Interviewer: The starting design is a nanobody against a PilT domain protein from Pseudomonadota.

Target: MSGKYLVDTHILLWVLNADSRLSDHHRDIFLAGREVIISAVSVAEIAIKKSIGKVTLTGDVVDILRSNGIPILGINELHAARLEHLPLHHRDPFDRLLVAQAQIEGLTLVTADRQFSSYDVALV

Starting design: EVQLVESGGGVVQPGGSLRLSCAASGFTFSRASLYWYRQAAGIERELIASIAIANLKMYVDSVKGRFTISRDNSENTMYLQMNSLRAEDTGLYYCTAVEGRPGSPSGTERYTYWGQGTLVTVSS

Predicted starting complex, target first:
């Protein structure tokens, strides 16, 4: 199972937009040919942020992910039901769903947000 | 000083191939998103392909399947492999780099650099 990474929304946006906040470590995870996965939760978050003018992105994120062979992980009932049992460290439902998915699917969450360390989830 | 120097343009017959290169210096190449634009006579420059920091690639529909963008961070060089060339591919081809740097307020400032262009002519 090691080598499978669930990449959070900000990391993906930073990669796509050449954002200086992207660490060299996180960039190298993408470059090392490791299996990276993007959640449909992140696709939804990006869509919402684009619709209210909080994010600008050239091209369609789903097309970019698919054409580059990056799987998009859907939300299933196990992911959703897990939310009931998560400690209330975050209020952001997108972040909580990412934690739930990472726990259920046994994925390492790639994030710059240190608040995720409050959950029982592997982080980088 | 930032420099982007395109090379590899020339005259080819329809159906032929060319490989363009863009040699870069004066910025941190591995942290830049890179782009190929082309300009046909009487038309505004158009984006045709891009490759992000994590080697995520995007192509416009007119070149998908025929053109391949790539980068070699160790040589600070971007490439465009152009196959199955058509008369409508004739134009001046520019490489572009976008570098993100820490900005004010605590976001990212984006700096765009342009090359001089290399001419591709597809004629029988």

How does it sit, numbering each chain sequentially?

Designer: In CDR1, Arg31 forms a salt bridge with target Asp24. CDR2 lies against a largely hydrophobic patch including target Val15, Leu16, Phe30 and Ile70, while CDR3 meets target Asn17 through Ser20. These structures, like every effect on binding, come from computation rather than experiment.

Interviewer: Suppose we change binder glycine 100 to tryptophan. What happens?

Designer: Gly100, in CDR3, grazes target Ala18 and Ser20. Predicted binding weakens sharply. The variant cannot be placed reliably, perhaps because the ring has no room.

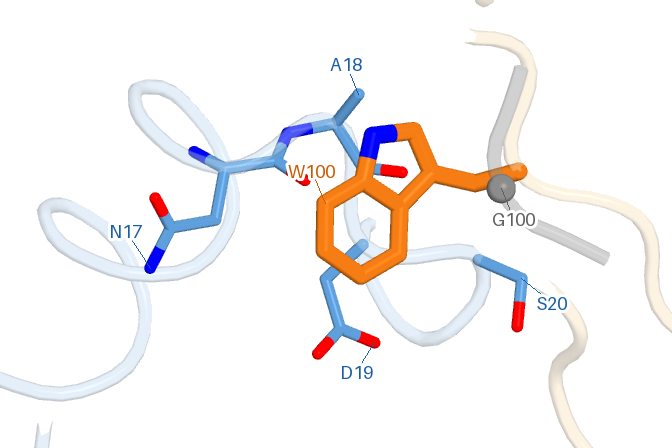
Glycine 100 (gray) to tryptophan (orange), overlaid on the earlier pose, with target Asn17 through Ser20 in blue. Each close-up shows one of several predicted models, with close polar atoms joined by dashes; the description keeps to bonds found in a majority of the models.

Interviewer: Which way does affinity move with serine 30 to glutamate plus leucine 56 to threonine?

Designer: Ser30 in CDR1 brushes target Arg27; Leu56 in CDR2 rests against target Leu16, Asn68 and Ile70. Predicted affinity moves steeply downward, and the pose is uncertain. Lost hydrophobic contact is plausible, but neither substitution is isolated.

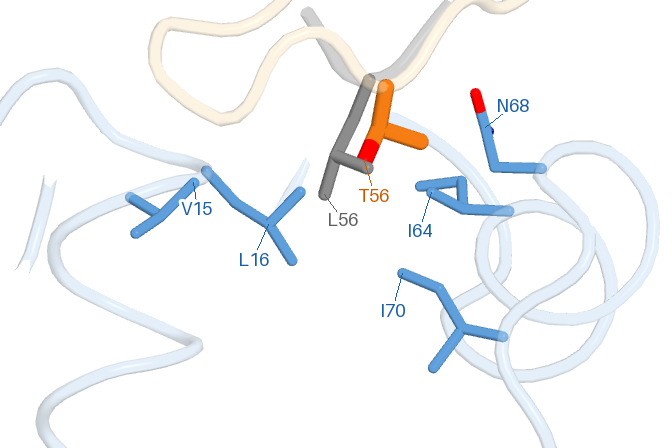
Leucine 56 to threonine, overlaid on the earlier pose near target Leu16, Asn68 and Ile70.

Interviewer: Could methionine 58 to aspartate with serine 106 to asparagine cost some grip?

Designer: Met58 in CDR2 skims target Thr58 and Gly59; Ser106 in CDR3 has no lasting contact. No, the modelled grip tightens, making this the running best. Asp58 settles against target Ile64 while Asn106 stays free, which hints at position 58 without proving it responsible.

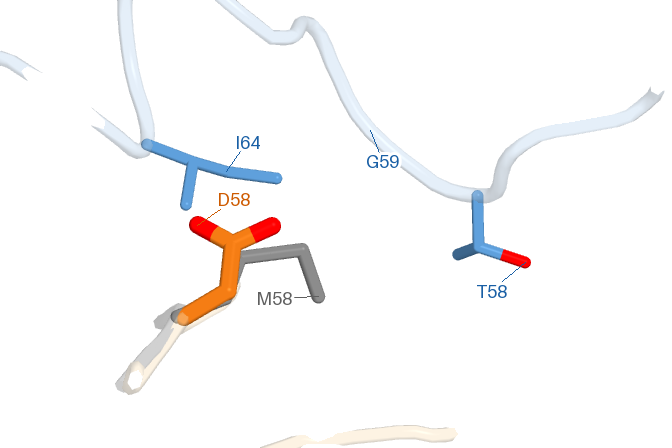
Methionine 58 to aspartate, near target Thr58, Gly59 and Ile64.

Interviewer: What is the impact of glycine 107 to glutamate?

Designer: Gly107, in CDR3, lightly meets target Ser20. Computed binding strength increases, and the substitution is kept. Glu107 makes no more contact, but binder Asn106 gains a backbone hydrogen bond to target Arg21. Replacing a flexible glycine may steady the loop.

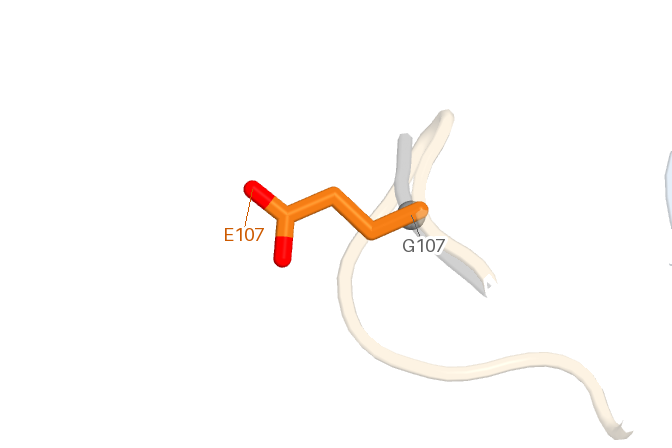
Glycine 107 to glutamate, with no target residue near enough to show.

Interviewer: If the binder carried glycine 100 to alanine, would it bind more strongly?

Designer: Gly100 still grazes target Ala18 and Ser20. No, binding is predicted to weaken greatly. Ala100 presses on Ala18, while binder Asn106 loses its bond to target Arg21 and binder Thr108 its packing against target Asp19. Even a methyl group seems to displace the loop.

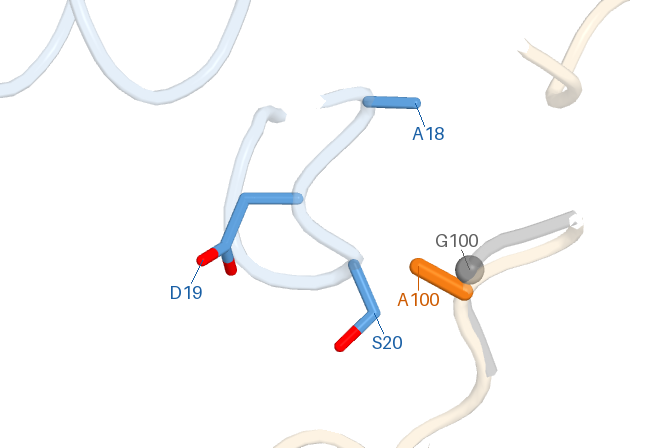
Glycine 100 to alanine, beside target Ala18, Asp19 and Ser20.

Interviewer: Does aspartate 58 to glutamate with threonine 108 to leucine sacrifice strength?

Designer: Asp58 contacts target Ile64; Thr108 in CDR3 hydrogen-bonds to target Asp19 and Ser20. Yes, much predicted strength is lost. Glu58 only skims the target, and Leu108 touches Asp19 without those hydrogen bonds. Either could contribute.

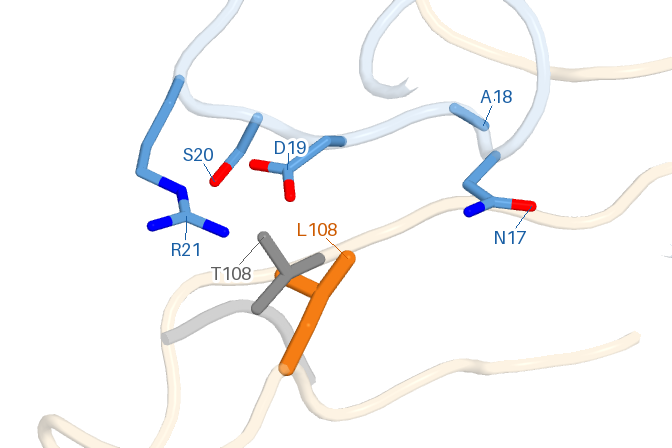
Threonine 108 to leucine, beside target Asn17 through Arg21.

Interviewer: Suppose we introduce serine 33 to valine and lysine 57 to serine?

Designer: Ser33 in CDR1 brushes target Leu16 and Ala18; Lys57 in CDR2 bonds through its backbone to target Asn68. Little change is expected, so neither is kept. Val33 leans on Ala18, and Ser57 retains the backbone bond while adding another to Asn68. The extra contacts bring no evident gain.

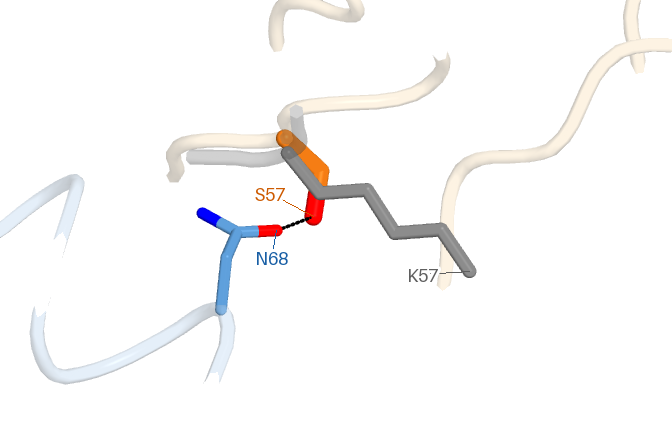
Lysine 57 to serine, beside target Asn68.

Interviewer: Where does affinity go with lysine 57 to asparagine and arginine 110 to tyrosine?

Designer: Lys57 has that backbone bond; Arg110 in CDR3 lies against target Asn17, bonds to its backbone and forms a salt bridge with target Asp19. Predicted affinity stays about level, and the running best stands. Both backbone bonds survive, while the salt bridge goes, suggesting it is dispensable.

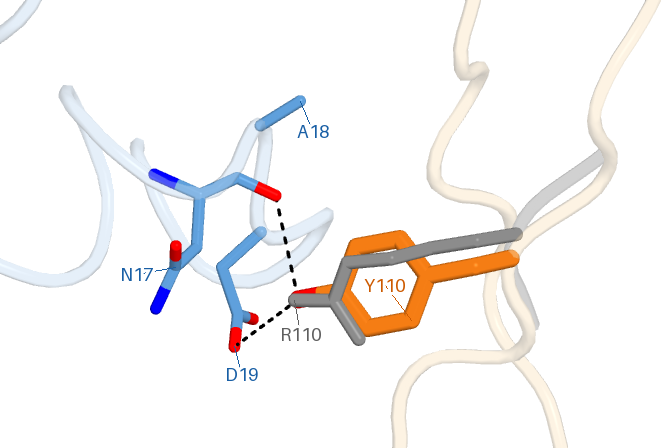
Arginine 110 to tyrosine, near target Asn17, Ala18 and Asp19.

Interviewer: Could leucine 56 to isoleucine with glycine 100 to arginine loosen the grip?

Designer: Leu56 now nestles against target Val15, Leu16 and Asn68; Gly100 borders target Ala18 and Ser20. Yes, the modelled grip loosens drastically, with no dependable placement. Crowding at position 100 could suffice, so isoleucine's effect is unknown.

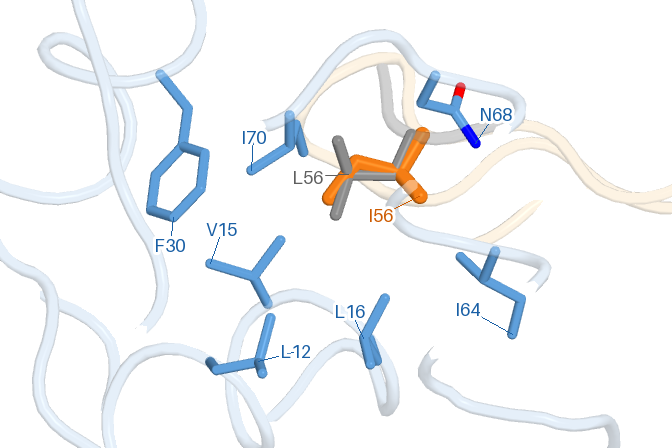
Leucine 56 to isoleucine, near target Val15, Leu16 and Asn68.

Interviewer: What does glycine 100 to arginine do alongside arginine 110 to glutamine?

Designer: Gly100 sits by target Ala18 and Ser20, and Arg110 holds target Asn17 and Asp19. Computed strength decreases sharply. Arg100 takes over the Asn17 contacts and Gln110 disengages, while binder Asn106 and Thr108 lose their bonds to target Arg21 and Asp19, respectively. Again the loop appears displaced.

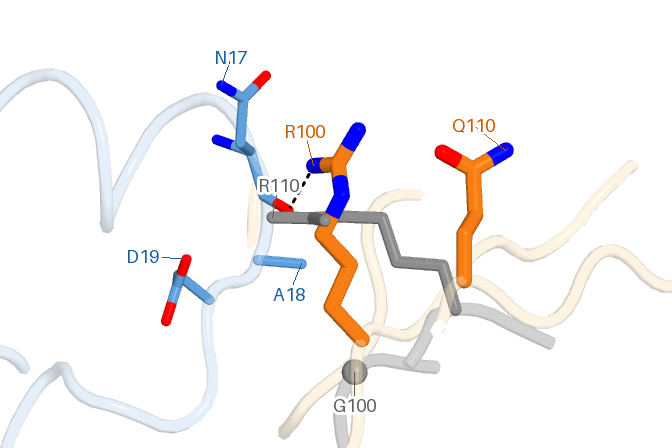
Glycine 100 to arginine and arginine 110 to glutamine, near target Asn17 through Asp19.

Interviewer: Would arginine 31 to tyrosine with leucine 56 to phenylalanine strengthen binding?

Designer: Arg31 pairs with target Asp24 and bonds to the target backbone at Asp19 and Leu22; Leu56 meets target Val15, Leu16 and Asn68. No, predicted binding is far weaker. Tyr31 trades those polar links for packing against target Arg27 and Leu31. Phe56 reaches target Ile64 and Ile70, but binder Ile53 and Asn55 lose contacts. Either ring may shift the fit.

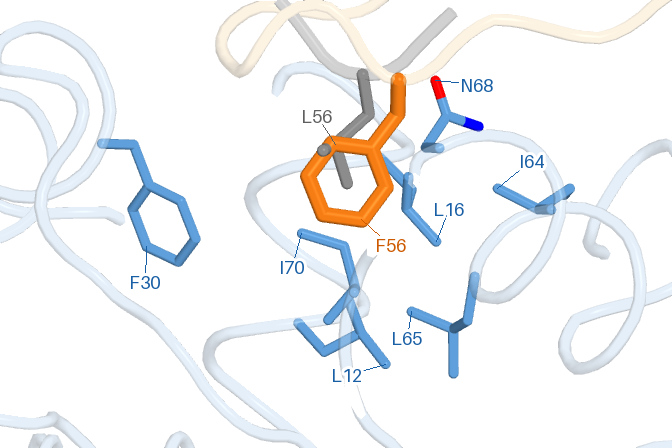
Leucine 56 to phenylalanine, among target Leu16, Ile64, Asn68 and Ile70.

Interviewer: Does serine 30 to isoleucine with leucine 56 to proline sacrifice strength?

Designer: Ser30 skims target Arg27, and Leu56 occupies the hydrophobic patch. Yes, the predicted loss is large, and no trustworthy pose emerges. Proline may distort CDR2, though isoleucine could share the blame.

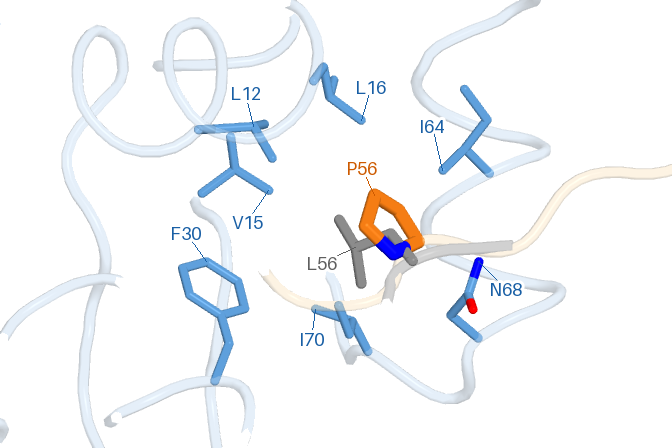
Leucine 56 to proline, overlaid on the earlier pose near target Val15, Leu16 and Asn68.

Interviewer: Suppose threonine 108 to leucine comes alone?

Designer: Thr108 hydrogen-bonds to target Asp19 and Ser20. Binding is expected to weaken greatly. Leu108 still touches Asp19, but lacks a hydroxyl for those bonds, and binder Asn106's backbone bond and Arg110's salt bridge also disappear. This polar target loop apparently needs a small polar partner.

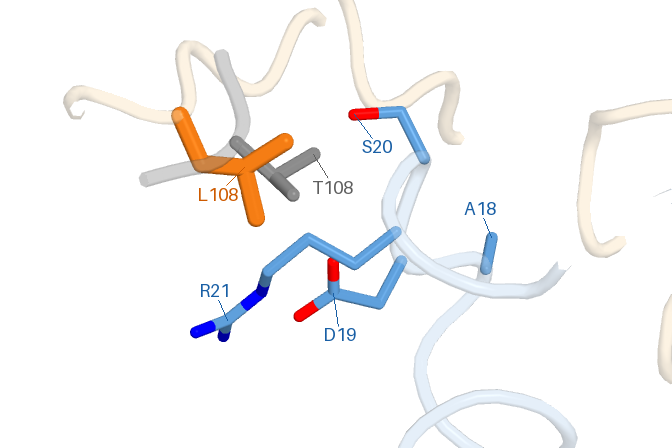
Threonine 108 to leucine, beside target Ala18 through Arg21.

Interviewer: Which direction does affinity take with arginine 31 to leucine?

Designer: Arg31 engages target Asp24 and nearby backbone, though close to the positive target Arg27. Predicted affinity goes down. Leu31 only grazes target Ala18 and Arg27, so arginine's polar links probably outweigh any repulsion.

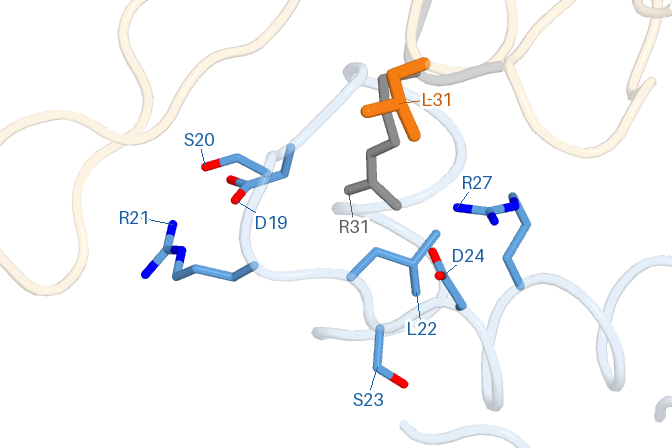
Arginine 31 to leucine, near target Leu22, Asp24 and Arg27.

Interviewer: Could serine 30 to glutamine with alanine 54 to methionine cost grip?

Designer: Ser30 brushes target Arg27; Ala54 in CDR2 fits against target Val15 and Phe30. Yes, the computed grip loosens greatly. Gln30 remains peripheral, while Met54 adds contact with Arg27 and binder Asn55 leaves target Leu31. Methionine may wedge the surfaces apart, though its effect is not isolated.

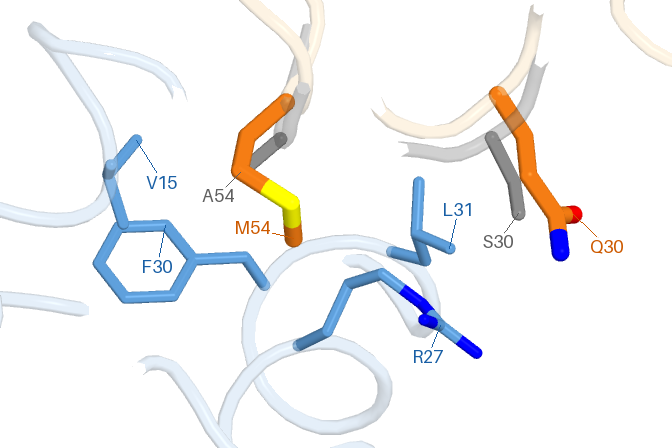
Alanine 54 to methionine and serine 30 to glutamine, near target Val15, Arg27, Phe30 and Leu31.

Interviewer: What is the impact of alanine 52 to phenylalanine with isoleucine 53 to leucine?

Designer: In CDR2, Ala52 touches target Val15 and Ile53 touches target Ala18. Predicted strength increases, giving a new running best. Phe52 reaches target Leu16 and Ile64, and Leu53 covers Val15 and Ala18, although binder Leu56 gives up Leu16. Together they probably fill the hydrophobic patch better.

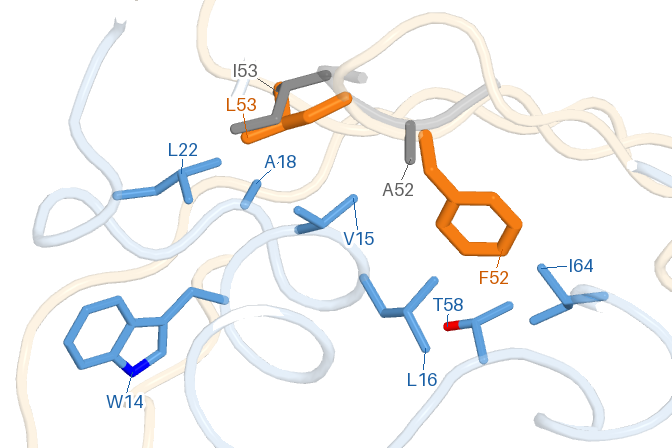
Alanine 52 to phenylalanine and isoleucine 53 to leucine, near target Val15, Leu16, Ala18 and Ile64.

Interviewer: Would glycine 100 to alanine with proline 102 to glutamine make binding stronger?

Designer: Gly100 now bonds backbone to backbone with target Ala18 and Ser20; Pro102, also in CDR3, rests on target Arg21. No, modelled binding weakens. Both new residues make only glancing contact, and binder Thr108 loses target Asp19. This fits a need for glycine, though losing proline's rigidity may matter too.

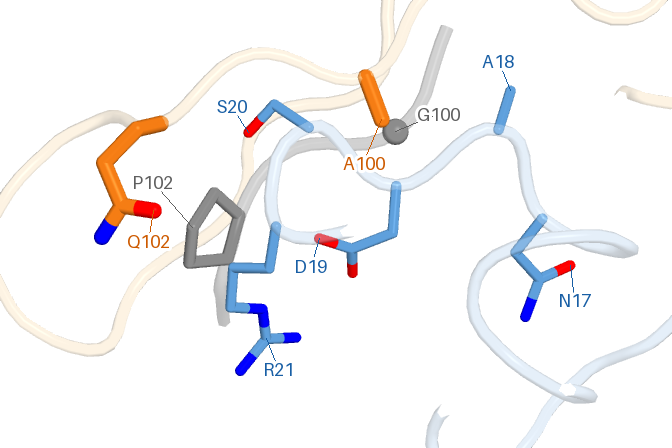
Glycine 100 to alanine and proline 102 to glutamine, beside target Asn17 through Arg21.

Interviewer: Which design is best overall?

Designer: This one: EVQLVESGGGVVQPGGSLRLSCAASGFTFSRASLYWYRQAAGIERELIASIFLANLKDYVDSVKGRFTISRDNSENTMYLQMNSLRAEDTGLYYCTAVEGRPGSPNETERYTYWGQGTLVTVSS

It carries Phe52, Leu53, Asp58, Asn106 and Glu107, and is predicted to bind far better than the start, with a confidently modelled interface.

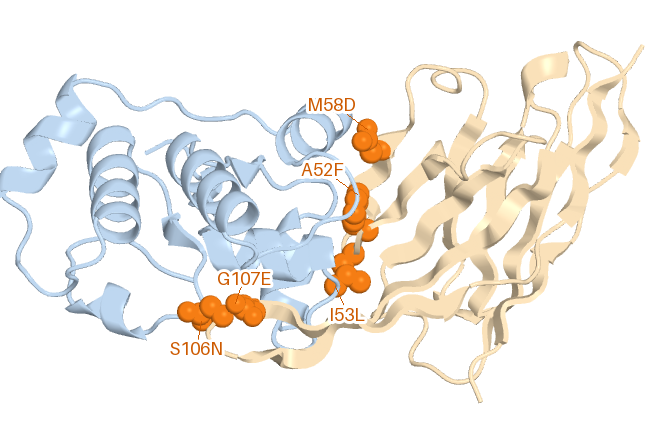
The final complex, with the target pale blue, the binder pale orange and the substituted side chains as orange spheres.

Interviewer: What does this target want from a binder?

Designer: The predictions favor hydrophobic CDR2 side chains over the target's hydrophobic patch: Phe52 and Leu53 together, probably with a small Ala54 and with Leu56 retained. Beside them, Asp58 meets target Ile64 and hydrogen-bonds to target Ser67.

On the polar side, they favor Arg31 facing target Asp24, and a CDR3 that follows target Asn17 through Arg21, with glycine at 100, glutamate over glycine at 107, and threonine's hydroxyl at 108. Binder positions 57 and 110 look more tolerant. Avoid side chains at 100 and hydrophobic replacements at 31 or 108, and be cautious at 30, 54 and 56, where the losses all come from paired substitutions.